The site on this target, a response regulator receiver protein from Pseudomonadota, poses a problem of mixed chemistry. Acidic and basic side chains lie beside hydrophobic ones on a surface made of helices, loops and a strand. A binder has to cover the nonpolar parts while replacing the hydrogen bonds that any buried polar group would otherwise make with water.

Target sequence: MMSKQVLYVEDNEDNVYMLSRRLKRKGWEVDVAFTGEDGVKMASDKAYDLILMDLSLPGIDGWQATQILRDKGVATPIIALSAHAMQEHIDQAISAGANDFDSKPVDFTRLLEKMSKLGE

Starting nanobody (VHH) sequence: QGQLVESGGGLVQPGGSLRLSCADAGDTFSRNAMAWYRQAPGKERELVARISSSGITFYADFVKGRFTISRDNAKSTLYLQMNSLKPEDTAMYYCARFPITGIKTILTYWGQGTRVTVSA

All structures here are modelled, so every effect on binding is a prediction rather than a measurement. Residues are numbered sequentially along each chain, not by an antibody scheme. Each round changes the running best, which is initially the starting nanobody.

## Round 1: positions 52 and 54

With S52->G/S54->E, computed binding goes down sharply, and the starting design stays. Both CDR2 serines hydrogen-bond to target D100, and S54 also rests against target K114. The variant cannot be placed reliably on the target. Glycine removes a hydroxyl and glutamate brings a negative charge near an aspartate, so either could be responsible.

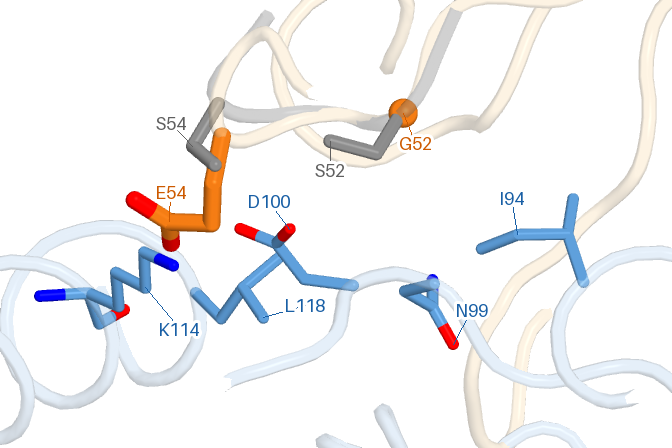
S52->G/S54->E is overlaid on the earlier complex near target D100 and K114, with old side chains gray, new ones orange and target residues blue. Dashes in these pictures mark polar contacts in a single prediction; the text follows the consensus of the predictions, so the two can differ.

## Round 2: position 31

R31->K makes the modelled interaction stronger and is carried forward. In CDR1, lysine keeps the arginine's backbone hydrogen bond to target N99 and its contact with target L118, and adds a hydrogen bond to the backbone of target E120. The shorter side chain may position its charged tip better. In CDR3, binder G102 also gains a backbone-to-backbone hydrogen bond with target R70.

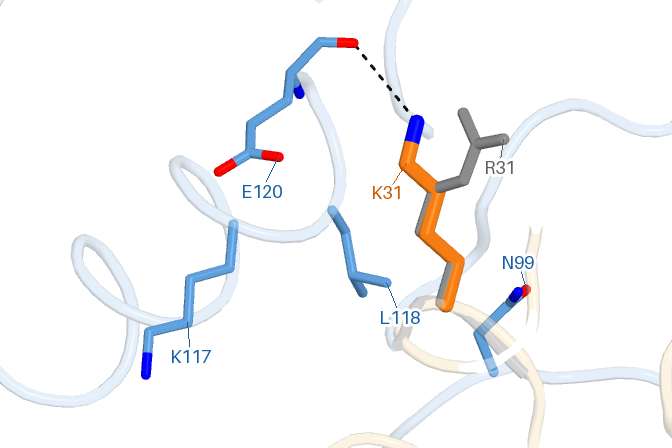
R31->K is shown with target N99, L118 and E120.

## Round 3: positions 58 and 106

F58->W/I106->F is predicted to be harmful and is not kept. In CDR2, tryptophan meets target Q87 and D91 just as phenylalanine does. In CDR3, I106 touches target A96, whereas its replacement finds no lasting partner. The backbone of binder T57 gains a hydrogen bond to target Q87, but binder G102 loses its bond to target R70. The CDR3 losses plausibly outweigh the gain.

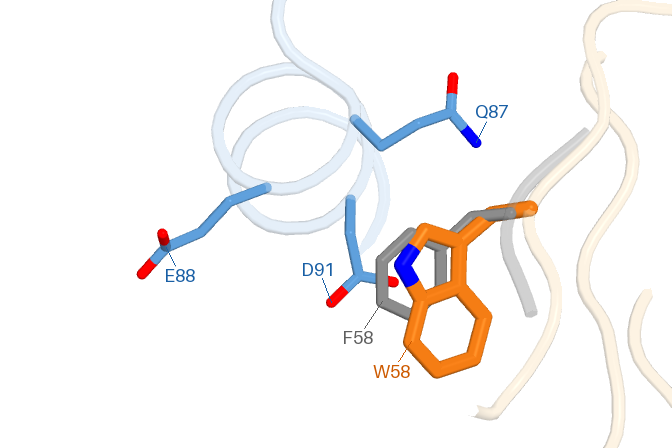
F58->W appears beside target Q87, E88 and D91.

## Round 4: positions 50 and 57

Computed binding goes up with R50->L/T57->Y, and both CDR2 changes enter the running best. Leucine gives up the arginine's salt bridge to target D91 and its contact with S95, yet still lies against target D91 and I94. Binder F98 now reaches I94 as well. Position 57 only grazes target Q87 with either side chain. Better hydrophobic cover of I94 may be worth more than a surface salt bridge, which competes with water, although neither change is tested alone.

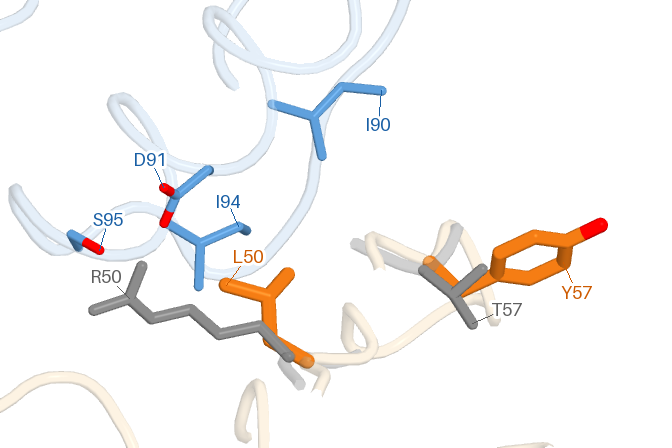
R50->L/T57->Y is shown with target D91, I94 and S95.

## Round 5: positions 99 and 102

P99->E/G102->T leaves the modelled interaction far weaker, so the running best stands. Beforehand, P99 in CDR3 sits against target R70 and G97, while G102 lies at the edge of target R70 and D71. No dependable complex emerges afterwards. Proline restricts a backbone and glycine permits unusual turns, so replacing them may disturb the loop's shape.

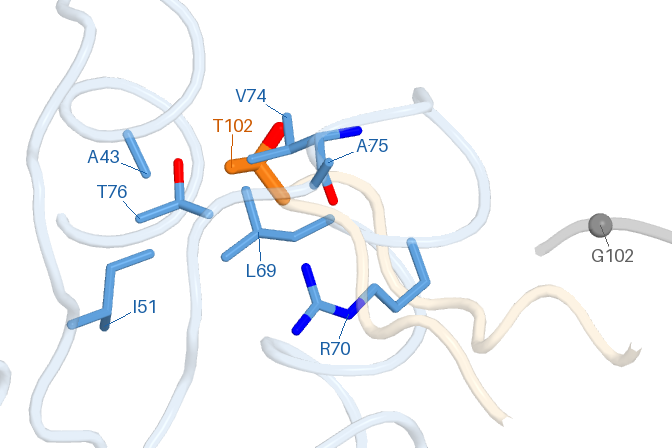
G102->T is superimposed on the earlier complex near target R70, V74 and A75.

## Round 6: positions 31 and 56

K31->Y/I56->R is predicted to be very harmful and is dropped. Binder K31 hydrogen-bonds to target N99 and E120, and I56 in CDR2 contacts target I90; the variant's contacts are uncertain. Tyrosine lacks the lysine's amino group, and arginine puts a charge into a hydrophobic contact. Either is a plausible cost.

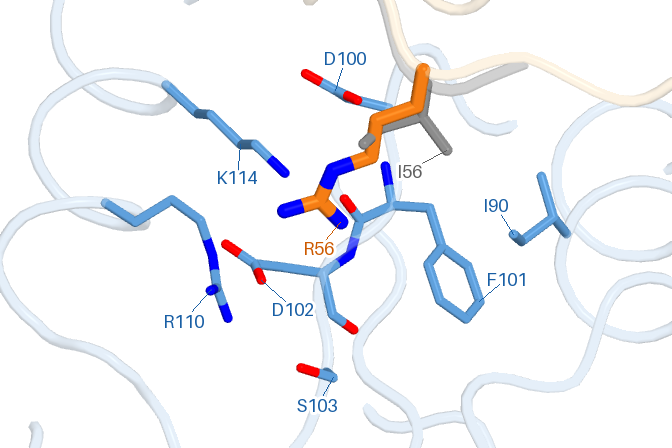
I56->R is overlaid on the earlier complex beside target I90, F101 and K114.

## Round 7: positions 57 and 101

The modelled interaction gets stronger with Y57->T/T101->L, which becomes the running best. Position 57 returns to threonine and remains in marginal contact with target Q87. In CDR3, leucine keeps the threonine's contact with target R70 and extends to target A75. That added nonpolar packing is the likelier source of the gain, though the pair does not isolate it.

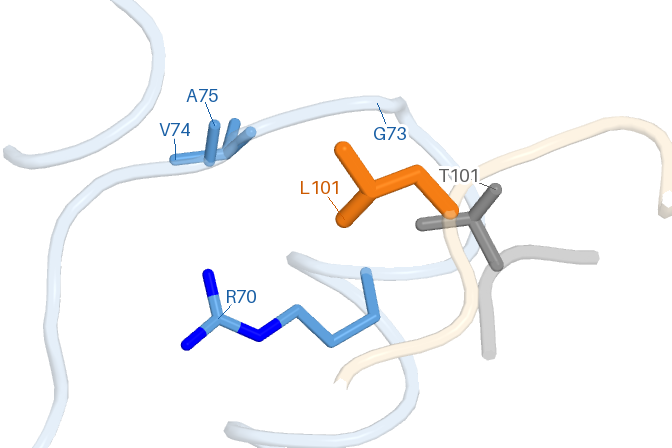
T101->L is shown against target R70, G73, V74 and A75.

## Round 8: positions 31 and 101

After K31->M/L101->Y, computed binding goes down steeply, and neither change is retained. The model settles on no trustworthy arrangement. Methionine cannot donate the hydrogen bond that binder K31 gives to the backbone of target E120, and tyrosine may be too bulky where binder L101 fits against target R70 and A75.

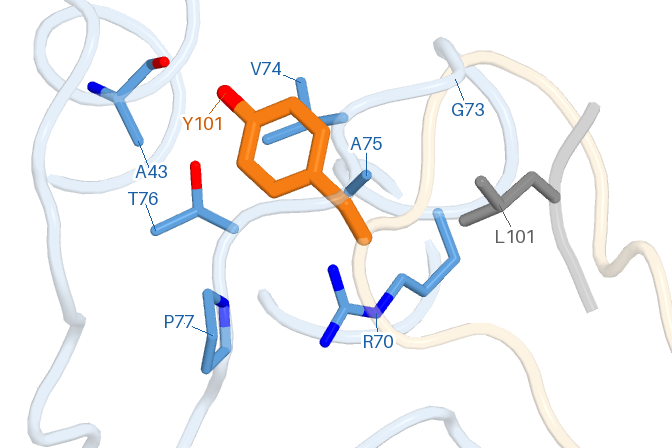
L101->Y is placed on the earlier complex near target R70, V74 and A75.

## Round 9: positions 56 and 101

I56->F/L101->F makes the modelled interaction much weaker and is set aside. At binder position 56, the ring keeps target I90 but loses target F101. At binder position 101, it adds target G73 and V74 to the existing R70 and A75. Binder L50 also loses touch with target D91. The wider CDR3 contact apparently does not compensate for a poorer CDR2 fit, though the contacts hardly explain so large a drop.

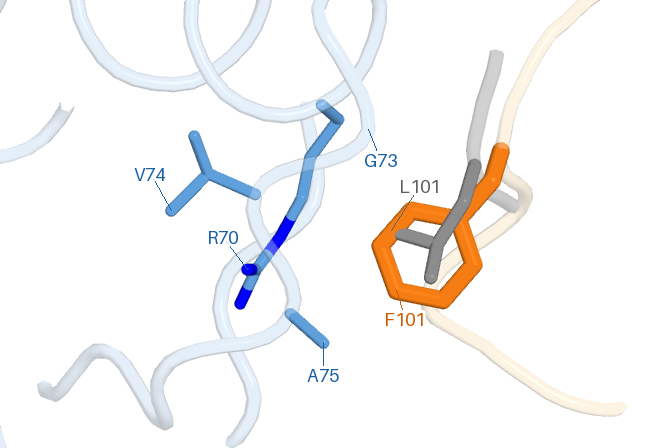
L101->F appears with target R70, G73, V74 and A75.

## Round 10: position 52

On its own, S52->M is predicted to be strongly harmful, so serine stays. Methionine still touches target D100 but loses the hydrogen bond to it. The binder shifts, separating its A33, L50 and I56 from target I94, D91 and I90, respectively. This single change suggests that a small hydrogen-bonding side chain here helps seat the neighbouring hydrophobic contacts.

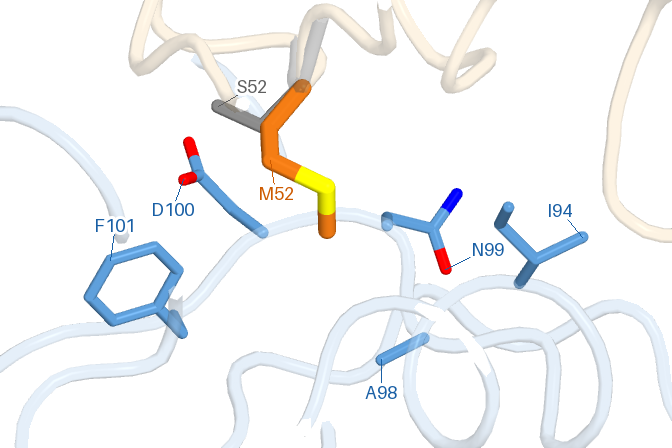
S52->M is shown near target I94, D100 and F101.

## Round 11: positions 53 and 99

S53->L/P99->R sends computed binding far down, leaving the running best unchanged. Binder S53 hydrogen-bonds to the backbone of target N99 and to D100, while binder P99 lies against target R70 and G97. The variant has no well-defined placement. Leucine removes a hydroxyl from a polar network, and the new arginine may be repelled by target R70.

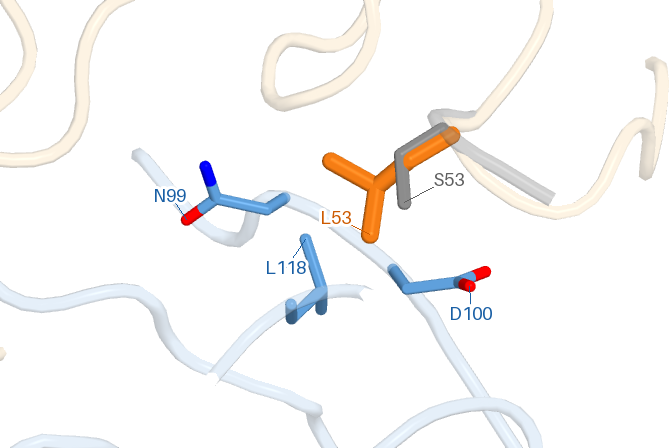
S53->L is overlaid on the earlier complex near target N99, D100 and L118.

## Round 12: positions 59 and 99

With Y59->P/P99->Q, the modelled interaction gets much weaker, and the pair is discarded. Binder Y59 only brushes target Q87, so it has little direct contact to lose, but proline could distort the strand it occupies. Glutamine may lose the fit of binder P99 against target R70 and G97. No reliable complex is available to distinguish these explanations.

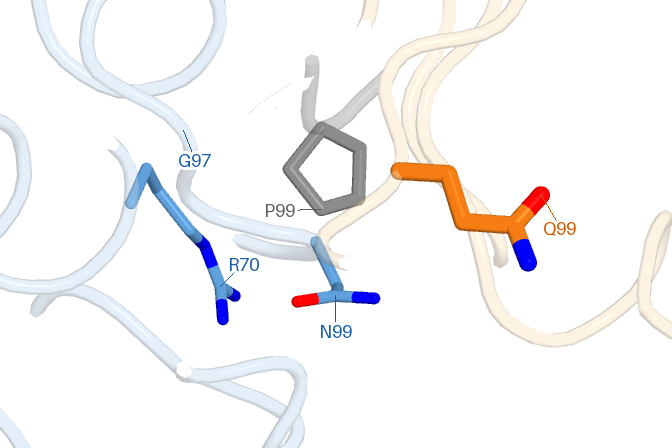
P99->Q is superimposed on the earlier complex beside target R70, G97 and N99.

## Round 13: positions 52 and 54

S52->G/S54->L is predicted to be severely harmful and is not adopted. Both hydroxyls that bond to target D100 are removed, and the binder's position becomes uncertain. Leucine is neutral, so the similar result in round 1 need not arise from charge repulsion. The shared glycine or the loss of binder S54 could account for both.

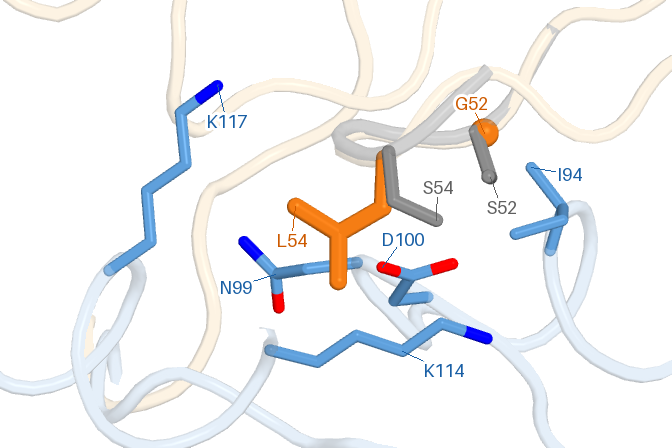
S52->G/S54->L is placed on the earlier complex near target D100, K114 and K117.

## Round 14: positions 50 and 54

Computed binding goes down a long way with L50->R/S54->L, and the running best holds. Binder L50 covers target D91 and I94, and S54 meets target D100 and K114; the new contacts cannot be assigned. Arginine at position 50 supports a defined complex in the starting design, which points to the loss of S54 as the larger problem without proving it.

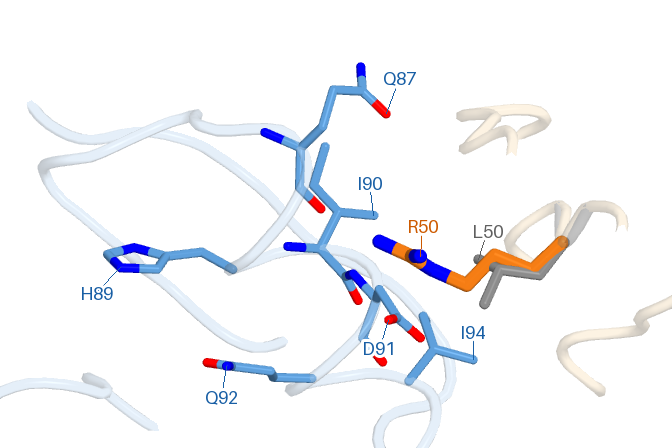
L50->R is overlaid on the earlier complex near target Q87, D91 and I94.

## Round 15: positions 50 and 53

L50->R/S53->K greatly weakens the modelled interaction and is not carried forward. No credible binding geometry results. Arginine replaces the leucine beside target I94, while lysine puts a long, charged chain where binder S53 bonds closely with target N99 and D100. As in round 14, the serine replacement is the stronger suspect.

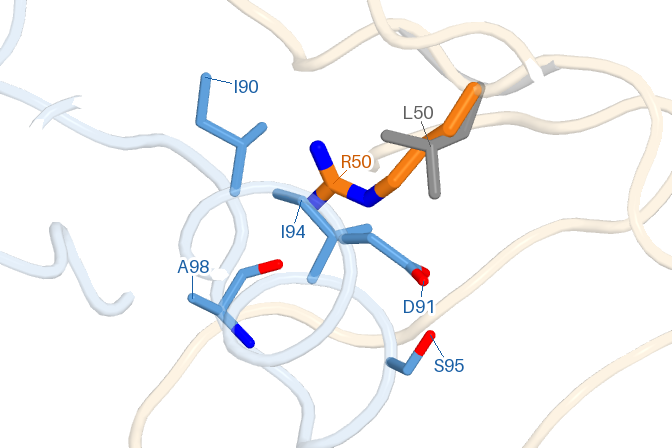
L50->R is superimposed on the earlier complex beside target D91, I94 and S95.

## Round 16: positions 52 and 53

The pair S52->L/S53->N is predicted to be highly harmful, so both serines remain. They normally share target D100, with S53 also bonding to target N99, but the variant cannot be positioned with confidence. Leucine's side chain offers no hydrogen bond, and asparagine, although polar, may be too large to reproduce serine's geometry.

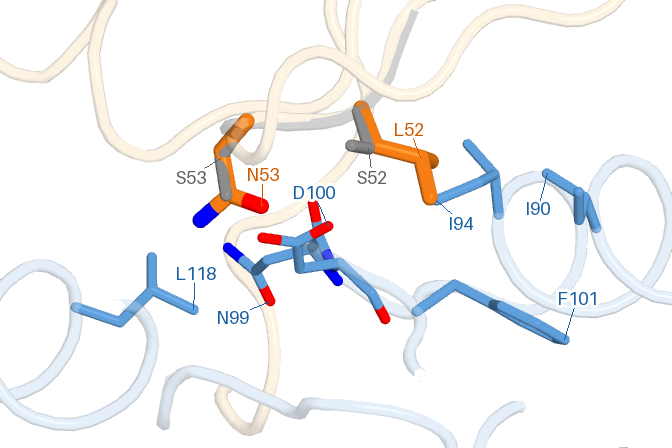
S52->L/S53->N is placed on the earlier complex near target N99, D100 and F101.

## Round 17: positions 33 and 52

A33->Y/S52->N brings computed binding down heavily and is rejected. In the running best, A33 in CDR1 touches target I94 and S52 bonds to target D100. The variant's interface is unresolved. Both replacements are larger than the originals, so crowding at either position is a reasonable inference.

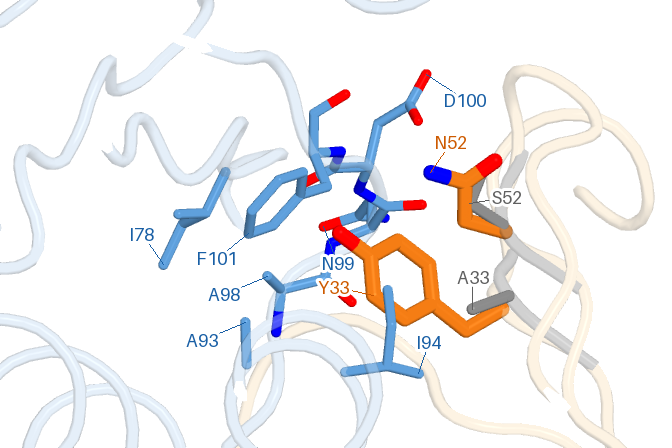
A33->Y/S52->N is overlaid on the earlier complex beside target I94, N99 and D100.

## Round 18: position 58

F58->I is predicted to be harmless but offers no clear gain, so the running best keeps phenylalanine. Isoleucine retains contact with target Q87 and D91 and adds I90. The backbone of binder Y59 gains a hydrogen bond to target Q87, while binder L50 loses target D91. These effects seem to balance, suggesting that position 58 does not require an aromatic ring.

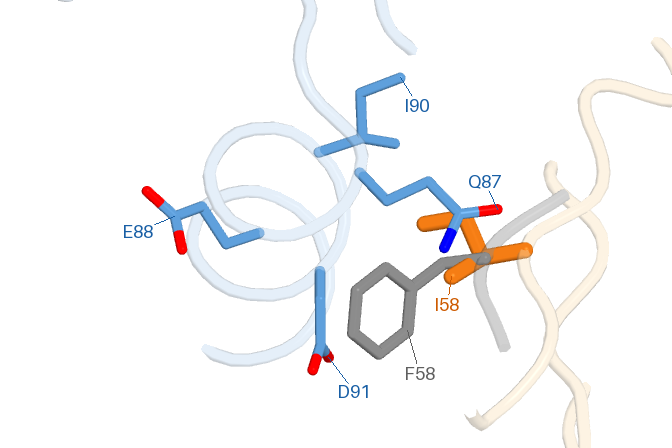
F58->I is shown with target Q87, I90 and D91.

## Round 19: positions 53 and 99

Under S53->K/P99->S, the modelled interaction gets far weaker, and neither change is kept. The model gives no dependable placement. Lysine may disrupt the hydrogen bonds from binder S53 to target N99 and D100, while serine lacks the proline ring that rests on target R70 and G97.

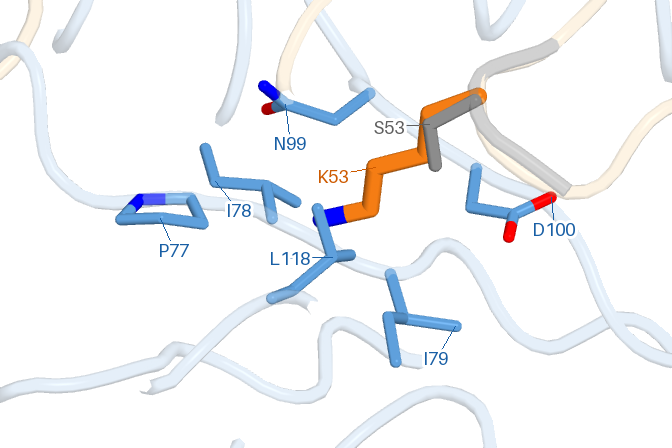
S53->K is superimposed on the earlier complex near target N99, D100 and L118.

## The overall best design

The best of the series is the round 7 design, whose computed binding is far stronger than that of the start. It differs from the starting sequence by R31->K/R50->L/T101->L.

Final sequence: QGQLVESGGGLVQPGGSLRLSCADAGDTFSKNAMAWYRQAPGKERELVALISSSGITFYADFVKGRFTISRDNAKSTLYLQMNSLKPEDTAMYYCARFPILGIKTILTYWGQGTRVTVSA

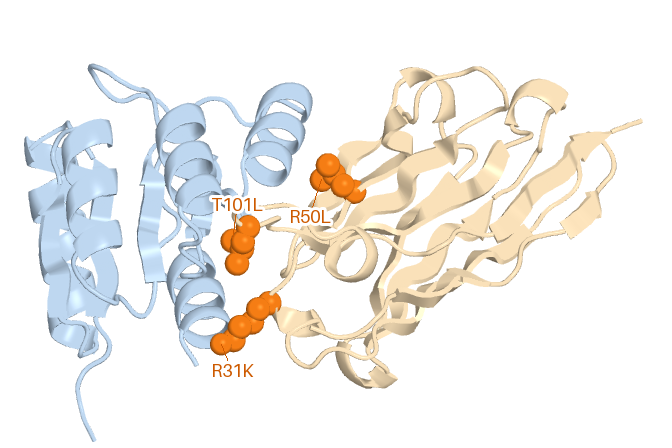
The whole final complex is shown with the target pale blue, the binder pale orange and the side chains that differ from the start as orange spheres.

## What the target wants from a binder

The predictions favor a compact polar centre, with binder S52, S53 and S54 hydrogen-bonding to target D100 and S53 pairing with the backbone of target N99. Every variant that replaces one of these serines has much weaker predicted binding, although only position 52 is tested alone. Nearby, lysine is preferred to arginine at binder position 31, where it reaches the backbone of target E120.

Beside this centre, the models favor hydrophobic cover of the target helix running through Q87, I90, D91 and I94, supplied by binder A33, L50, I56, F58 and F98. Isoleucine serves about as well at position 58. In CDR3, the favored set is P99, L101 and G102, all engaging target R70, with the leucine also reaching target A75.

The predictions argue against long or bulky replacements for the serines. On the less direct evidence of paired changes, they also discourage replacing binder P99, placing arginine at binder position 50 or 56, and putting aromatic rings at binder positions 31, 33, 56, 101 or 106.